The binder covers a patch of a YHS domain-containing protein where a helix meets neighbouring loops. Methionine, cysteine, leucine and proline give this surface a largely nonpolar character, with polar and charged residues around it. The binder is an 89-residue helical minibinder.

Target sequence: MSSHDHHHDGHEAQSHPHHHHPAPDAENLVRCPVMPNNLVDPERAEQQGLYRDYEGKRYWFCCAGCGPLWDADPARYAHAA

Starting binder: QMSIDELKKMHTDPSFYKSIIKQISFLYNLILVIELKRALEDDIDDIELYDNAINISYQAIENIKNEVKTAKDVKAYGLMIKELYEQVL

The predicted pose of the binder on its target:
Amino acid sequence: MSSHDHHHDGHEAQSHPHHHHPAPDAENLVRCPVMPNNLVDPERAEQQGLYRDYEGKRYWFCCAGCGPLWDADPARYAHAA
Amino acid sequence: QMSIDELKKMHTDPSFYKSIIKQISFLYNLILVIELKRALEDDIDDIELYDNAINISYQAIENIKNEVKTAKDVKAYGLMIKELYEQVL
């Protein structure tokens, strides 16, 4: 039961409580390998499960939808640099 | 412009996962719907969610146009678009 108040993210209009994200550290940002114009905070991505390990290296994604694209051909995205 | 219900119908049709034309059309219409929701929103976390989804949608359009090679790619983009829709609508 991971109940706790996981209200993470149903977007109810209005009364949505603010939550403070740490600002990403500009020196710690990386590019998403699927959508390289998007910068990713690795810590935030790991908290959300938005990453894959491939050939001994970790890659972090900008969004949940990047996972299926990566899974279809990891080598293509890992090597496109 | 498509409504939220029309977008839902579009990505539940199996042909969506085989057609880049339908996926690109979906993404342009999704951007318009998200822009309207963003304009009515005043919670900063929700504004950031919508701005991120708009950016991802534009990037996905470009990737579909330039990087799709196989039917497996088309299916994967369809799944990504469905998850993006569910995240914001």

All structures and outcomes here come from computational prediction, not measurement, and real binding may differ.

At the start, the binder's fourth helix lays Ile56 against target Met35 and Cys63 and Gln59 against target Met35, while its Asn55 hydrogen-bonds to target Asn38. On the binder's fifth helix, Tyr77 rests on target Leu69, and Met80 on target Gly65 and Leu69. Binder Lys72 touches target Ala72 and hydrogen-bonds to its backbone, and binder Asp73 forms a salt bridge with target Arg76. Each step alters the working design, meaning the best binder up to that point.

## Step 1: binder Asp43 and Met80

The predicted effect of histidine in place of Asp43 and serine in place of Met80, judged against the starting design, is a reduction in binding. Asp43 lies in a loop with no lasting target contact, whereas Met80 covers target Gly65 and Leu69. The variant cannot be placed reliably on the target. Losing methionine's nonpolar bulk is a plausible cause, but the paired replacements cannot be separated, and neither is kept.

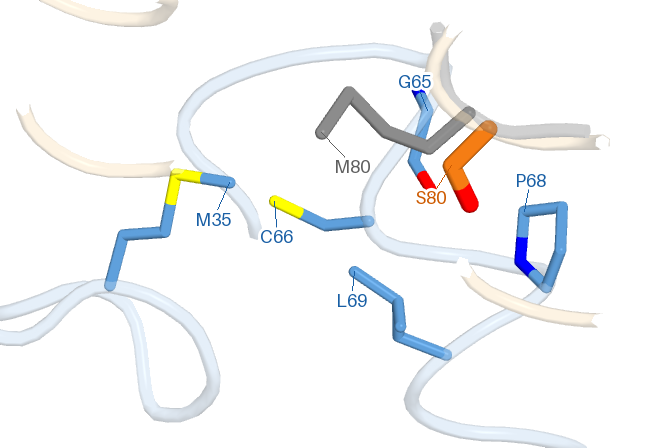
Serine in place of binder Met80, laid onto the earlier pose near target Met35, Gly65 and Leu69, with the old side chain gray, the new one orange and target residues blue. Each close-up shows one of several predicted models, with close polar atoms joined by dashes; only those that persist from model to model count as bonds in the text.

## Step 2: binder Ala76

What valine in place of Ala76 does to predicted binding is weaken it. This fifth-helix alanine only grazes target Pro68, Leu69 and Ala72, and with valine no dependable binding arrangement emerges. A branched side chain may crowd the target helix, and valine also suits helices less well. Alanine stays.

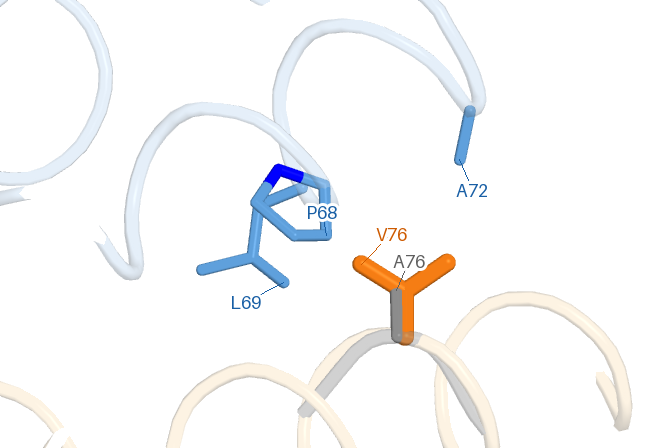
Valine in place of binder Ala76, laid onto the earlier pose beside target Pro68, Leu69 and Ala72.

## Step 3: binder Met80

Setting phenylalanine in place of Met80 against the working design, the predicted advantage goes to the variant. The ring keeps methionine's contacts with target Gly65 and Leu69 and also reaches target Met35, Cys63 and Cys66. Binder Glu83 now meets target Gly65 too. A broad, flat ring probably suits the exposed backbone at the glycine and the sulfur-containing residues around it. Phe80 is carried forward.

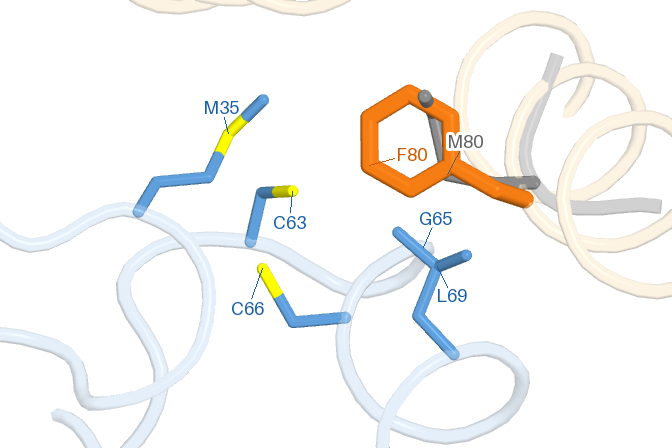
Phenylalanine in place of binder Met80, with target Met35, Cys63, Gly65, Cys66 and Leu69.

## Step 4: binder Phe80

The model suggests that aspartate in place of Phe80 greatly hinders recognition of the target. Where the ring spans the patch from target Met35 to Leu69, the variant finds no convincing position. Aspartate is probably too short to cover this surface, and burying its charge there would be costly. Phe80 remains.

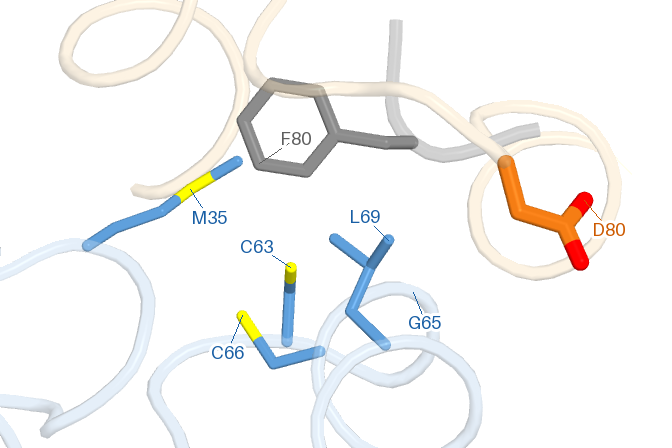
Aspartate in place of binder Phe80, with target Met35, Cys63, Gly65, Cys66 and Leu69.

## Step 5: binder Asp45

With leucine in place of Asp45, binding is expected to go down. The aspartate, near the start of the fourth helix, lies against His20 in the target's histidine-rich stretch. The leucine variant's placement is uncertain. The lost negative charge may matter, though this contact alone says little about why. The replacement is dropped.

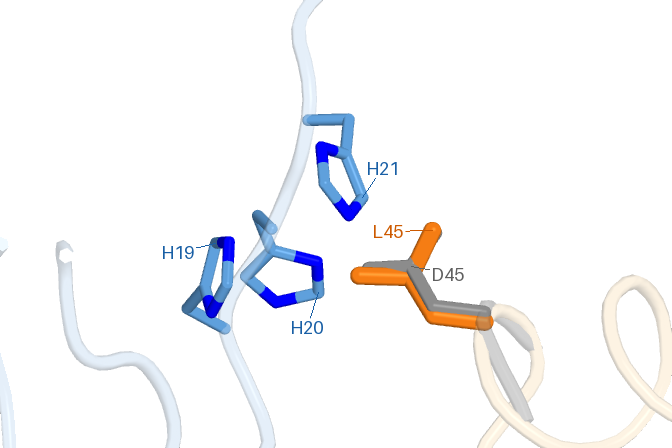
Leucine in place of binder Asp45, laid onto the earlier pose near target His19, His20 and His21.

## Step 6: binder Leu79

By the model's reckoning, the variant with threonine in place of Leu79 is a weaker binder than the working design. Leucine reaches from the fifth helix to target Pro68, a natural pairing of hydrocarbon surfaces. With threonine, which is shorter, more polar and less favourable in a helix, the complex is poorly defined. Any of those differences could contribute, and Leu79 is retained.

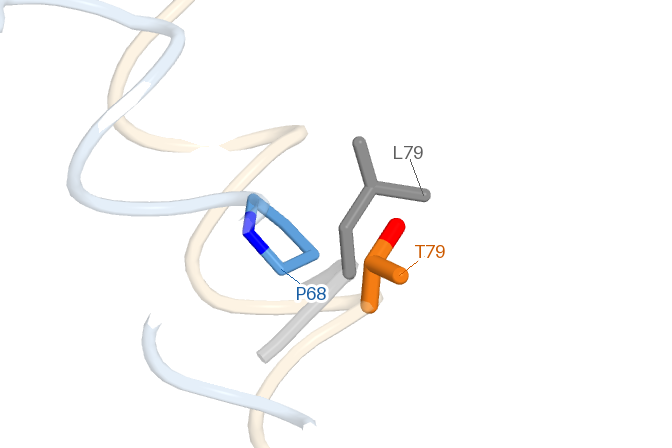
Threonine in place of binder Leu79, beside target Pro68.

## Step 7: binder Asp45

The computed effect of tyrosine in place of Asp45 is a reduction in binding. An aromatic ring could in principle stack on target His20, which the aspartate touches, but the variant has no trustworthy docking position. As with leucine, a larger, uncharged residue seems a poor substitute here. The working design is unchanged.

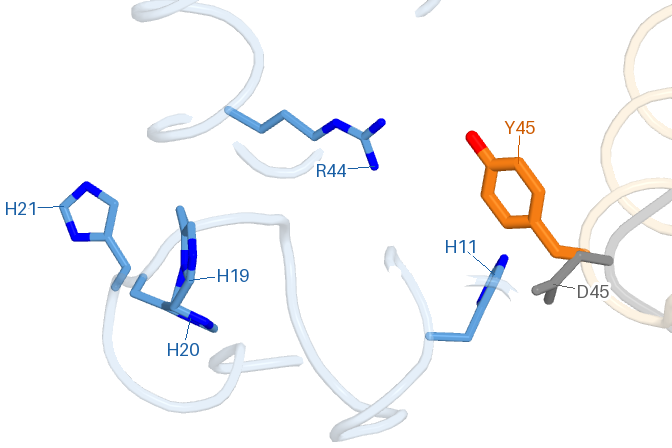
Tyrosine in place of binder Asp45, with target residues including His19, His20, His21 and Arg44.

## Step 8: binder Lys72

Methionine in place of Lys72 is predicted to weaken binding sharply. The lysine lies against target Ala72 and hydrogen-bonds to its backbone, while the variant cannot be positioned with confidence. Methionine has similar reach but no charged amino group, so lysine's polar tip may be what counts. Lys72 stays.

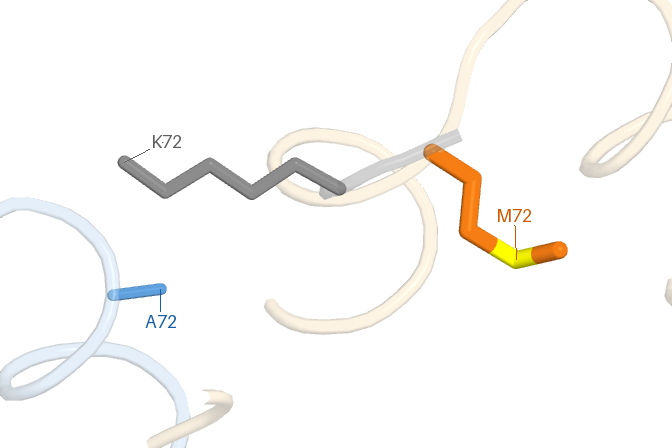
Methionine in place of binder Lys72, laid onto the earlier pose next to target Ala72.

## Step 9: binder Ala76

Between phenylalanine in place of Ala76 and the working design, the working design has a large predicted advantage. The alanine now sits against target Leu69, and the ring leaves the complex without a credible arrangement. Together with the valine result, this suggests that the helices approach too closely here for a bigger side chain. Alanine is kept.

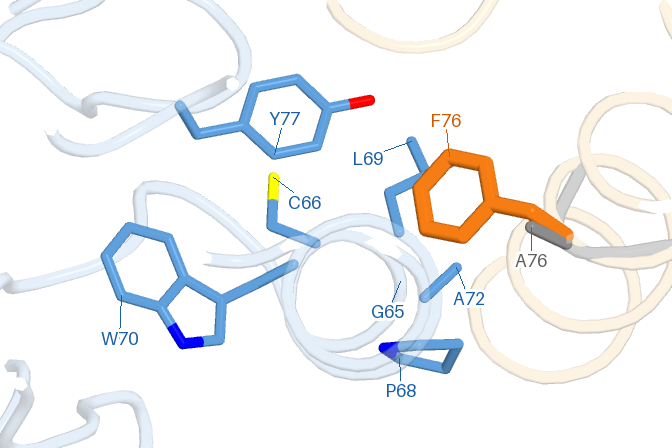
Phenylalanine in place of binder Ala76, laid onto the earlier pose among target residues including Pro68, Leu69, Trp70 and Ala72.

## Step 10: binder Asn52

The model suggests that lysine in place of Asn52 enhances recognition of the target. From the fourth helix, both residues hydrogen-bond to the backbone of target Cys62, so the contacts do not explain the gain. Lysine's flexibility may make the bond easier to form, or its greater preference for helices may steady the binder. Lys52 joins the working design.

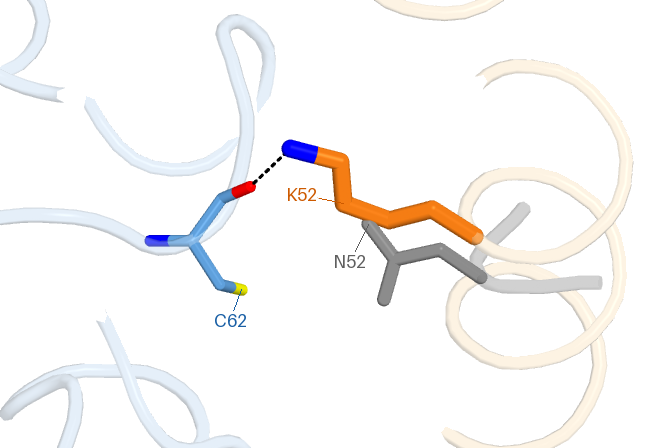
Lysine in place of binder Asn52, beside target Cys62.

## Step 11: binder Val74 and Glu83

If the binder takes alanine in place of Val74 and alanine in place of Glu83, predicted binding goes up. Both lie in the fifth helix, and position 74 has no regular target contact either way. Glu83 touches target Ala64 and Gly65, whereas Ala83 keeps only Ala64. Binder Gln87 gains contact with target Ala64 and a hydrogen bond to its backbone, and binder Asp45 meets target His21. A smaller residue at 83 may let the helix settle closer, but neither replacement is tested alone. Both are carried forward.

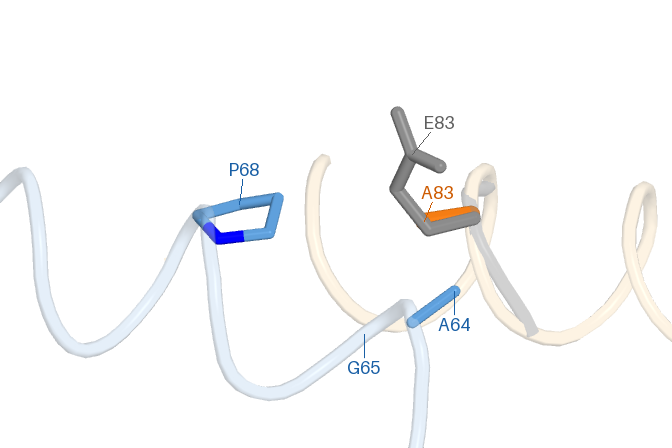
Alanine in place of binder Glu83, with the old binder laid onto the new pose near target Ala64, Gly65 and Pro68.

## Step 12: binder Leu36

By the model's reckoning, glutamate in place of Leu36 makes a stronger binder than the working design. Neither residue makes lasting contact with the target from this site in the third helix, and the hydrogen bond from binder Asn55 to target Asn38 disappears. The contacts do not account for the improvement, which may arise within the binder itself. Glu36 is adopted.

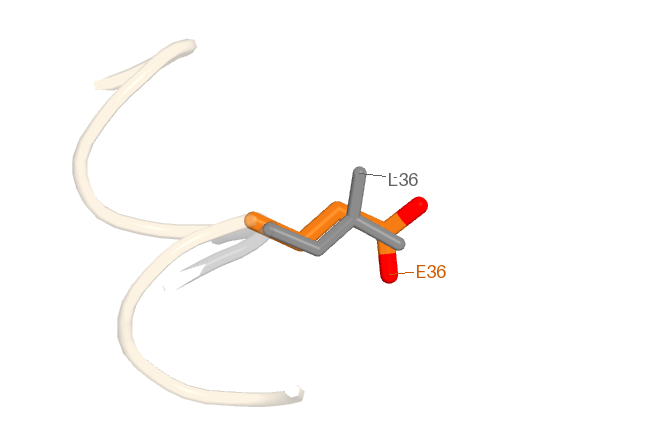
Glutamate in place of binder Leu36, with no target residue near enough to be drawn.

## Step 13: binder Leu84

The predicted effect of glutamine in place of Leu84 is a large reduction in binding. Leucine, one helical turn from binder Phe80, rests on target Cys63, and the glutamine variant has no well-supported placement. An amide of similar size probably makes a poor cover for this nonpolar spot. Leu84 remains.

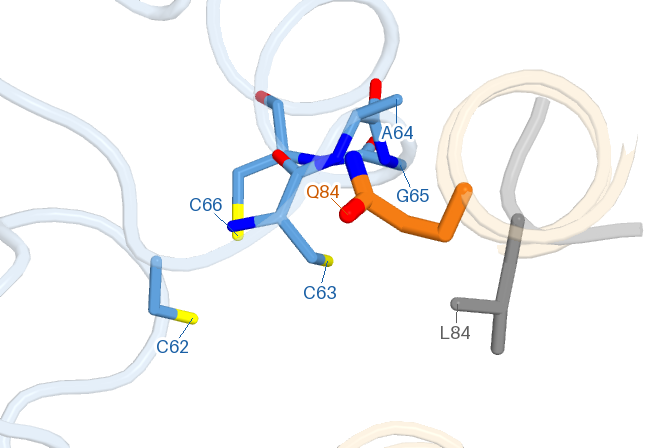
Glutamine in place of binder Leu84, laid onto the earlier pose near target Cys62, Cys63 and Ala64.

## Step 14: binder Phe80

What asparagine in place of Phe80 does in the model is weaken binding severely. The ring's broad contact with target Met35, Cys63, Gly65, Cys66 and Leu69 gives way to an ill-defined complex. Since neutral asparagine fares badly just as aspartate does, the likely problem is a small polar side chain, charged or not. Phe80 is retained.

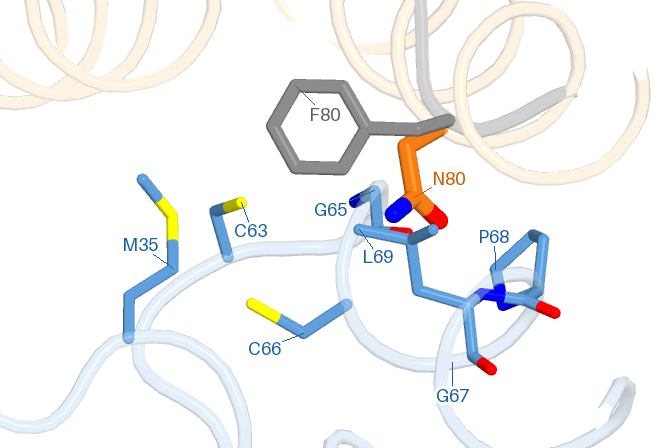
Asparagine in place of binder Phe80, laid onto the earlier pose by target Met35, Cys63, Gly65, Cys66 and Leu69.

## Step 15: binder Asp45

Comparing serine in place of Asp45 with the working design, the predicted advantage lies heavily with the working design. Asp45 by now has no persistent target contact, and serine makes none, yet the binder shifts and its Leu84 leaves target Cys63. Bulk cannot explain all the setbacks at this position, because serine is small. Aspartate may instead help through its charge or by stabilising the start of its helix. It stays.

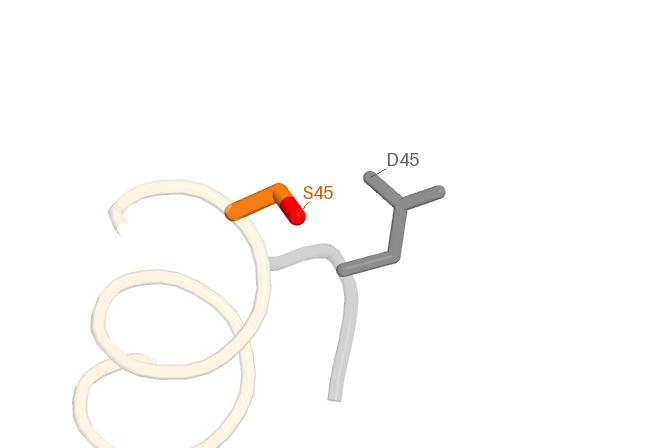
Serine in place of binder Asp45, with the old binder laid onto the new pose and no target residue within drawing range.

## Step 16: binder Glu67 and Lys72

The model suggests that lysine in place of Glu67, together with tyrosine in place of Lys72, strongly hinders recognition. Glu67, on the fourth helix, forms a salt bridge with target Arg76, while Lys72 now only brushes target Ala72. The variant sits differently on the target, and neither new residue holds a contact. Reversing the charge opposite an arginine is a likely liability, but Lys72 has already proved sensitive, so blame cannot be assigned. Both replacements are dropped.

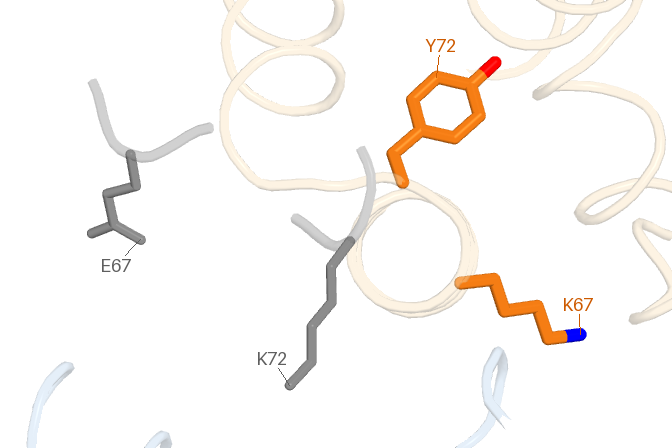
Tyrosine in place of binder Lys72 and lysine in place of binder Glu67, with the old binder laid onto the new pose and no target residue close enough to show.

## Step 17: binder Ala60

With isoleucine in place of Ala60, binding is expected to fall steeply. The fourth-helix alanine just skims target Met35, and isoleucine makes fuller contact with it. However, binder Ile56 loses target Cys62 and binder Leu84 loses target Cys63. The added bulk seems to prop the surfaces apart, costing more than it gains. Ala60 is kept.

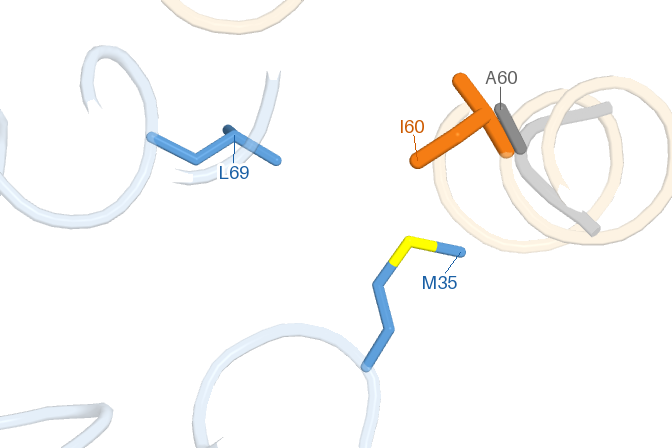
Isoleucine in place of binder Ala60, with target Met35 and Leu69.

## The resulting design

The best design is the one from step 12, carrying Glu36, Lys52, Ala74, Phe80 and Ala83. It is predicted to bind far better than the starting design, and its interface is modelled with confidence.

Final binder: QMSIDELKKMHTDPSFYKSIIKQISFLYNLILVIEEKRALEDDIDDIELYDKAINISYQAIENIKNEVKTAKDAKAYGLFIKALYEQVL

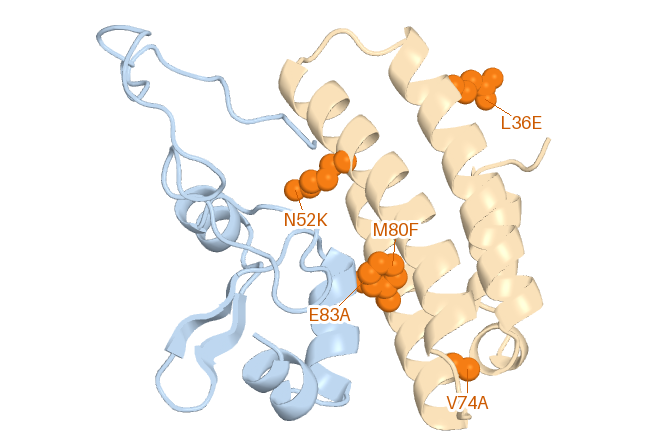
The whole final complex, with the target pale blue, the binder pale orange and side chains that differ from the start as orange spheres.

## What this target wants

The predictions favor a nonpolar core built around phenylalanine at binder position 80, covering target Met35, Cys63, Gly65, Cys66 and Leu69. Around it, binder Leu84 covers target Cys63 and binder Leu79 covers target Pro68, and both fare better than the polar alternatives tried. Binder Ile56, against target Met35, Cys62 and Cys63, and binder Tyr77, against target Leu69, complete this core, though neither is varied.

At the rim, the favored design uses long polar side chains. Binder Lys52 and Gln87 hydrogen-bond to the backbone of target Cys62 and Ala64 respectively, and binder Gln59 to target Asn38. Binder Glu48 and Glu67 form salt bridges with target Arg44 and Arg76 respectively. Of these, only position 52 is tested alone.

The predictions also favor alanine at binder positions 60 and 76, alanines at 74 and 83 as a pair, and Glu36, Asp45 and Lys72 despite their few or absent contacts. They weigh against small polar residues in the core, added bulk where the binder lies close to the target and, more tentatively, a positive charge facing target Arg76.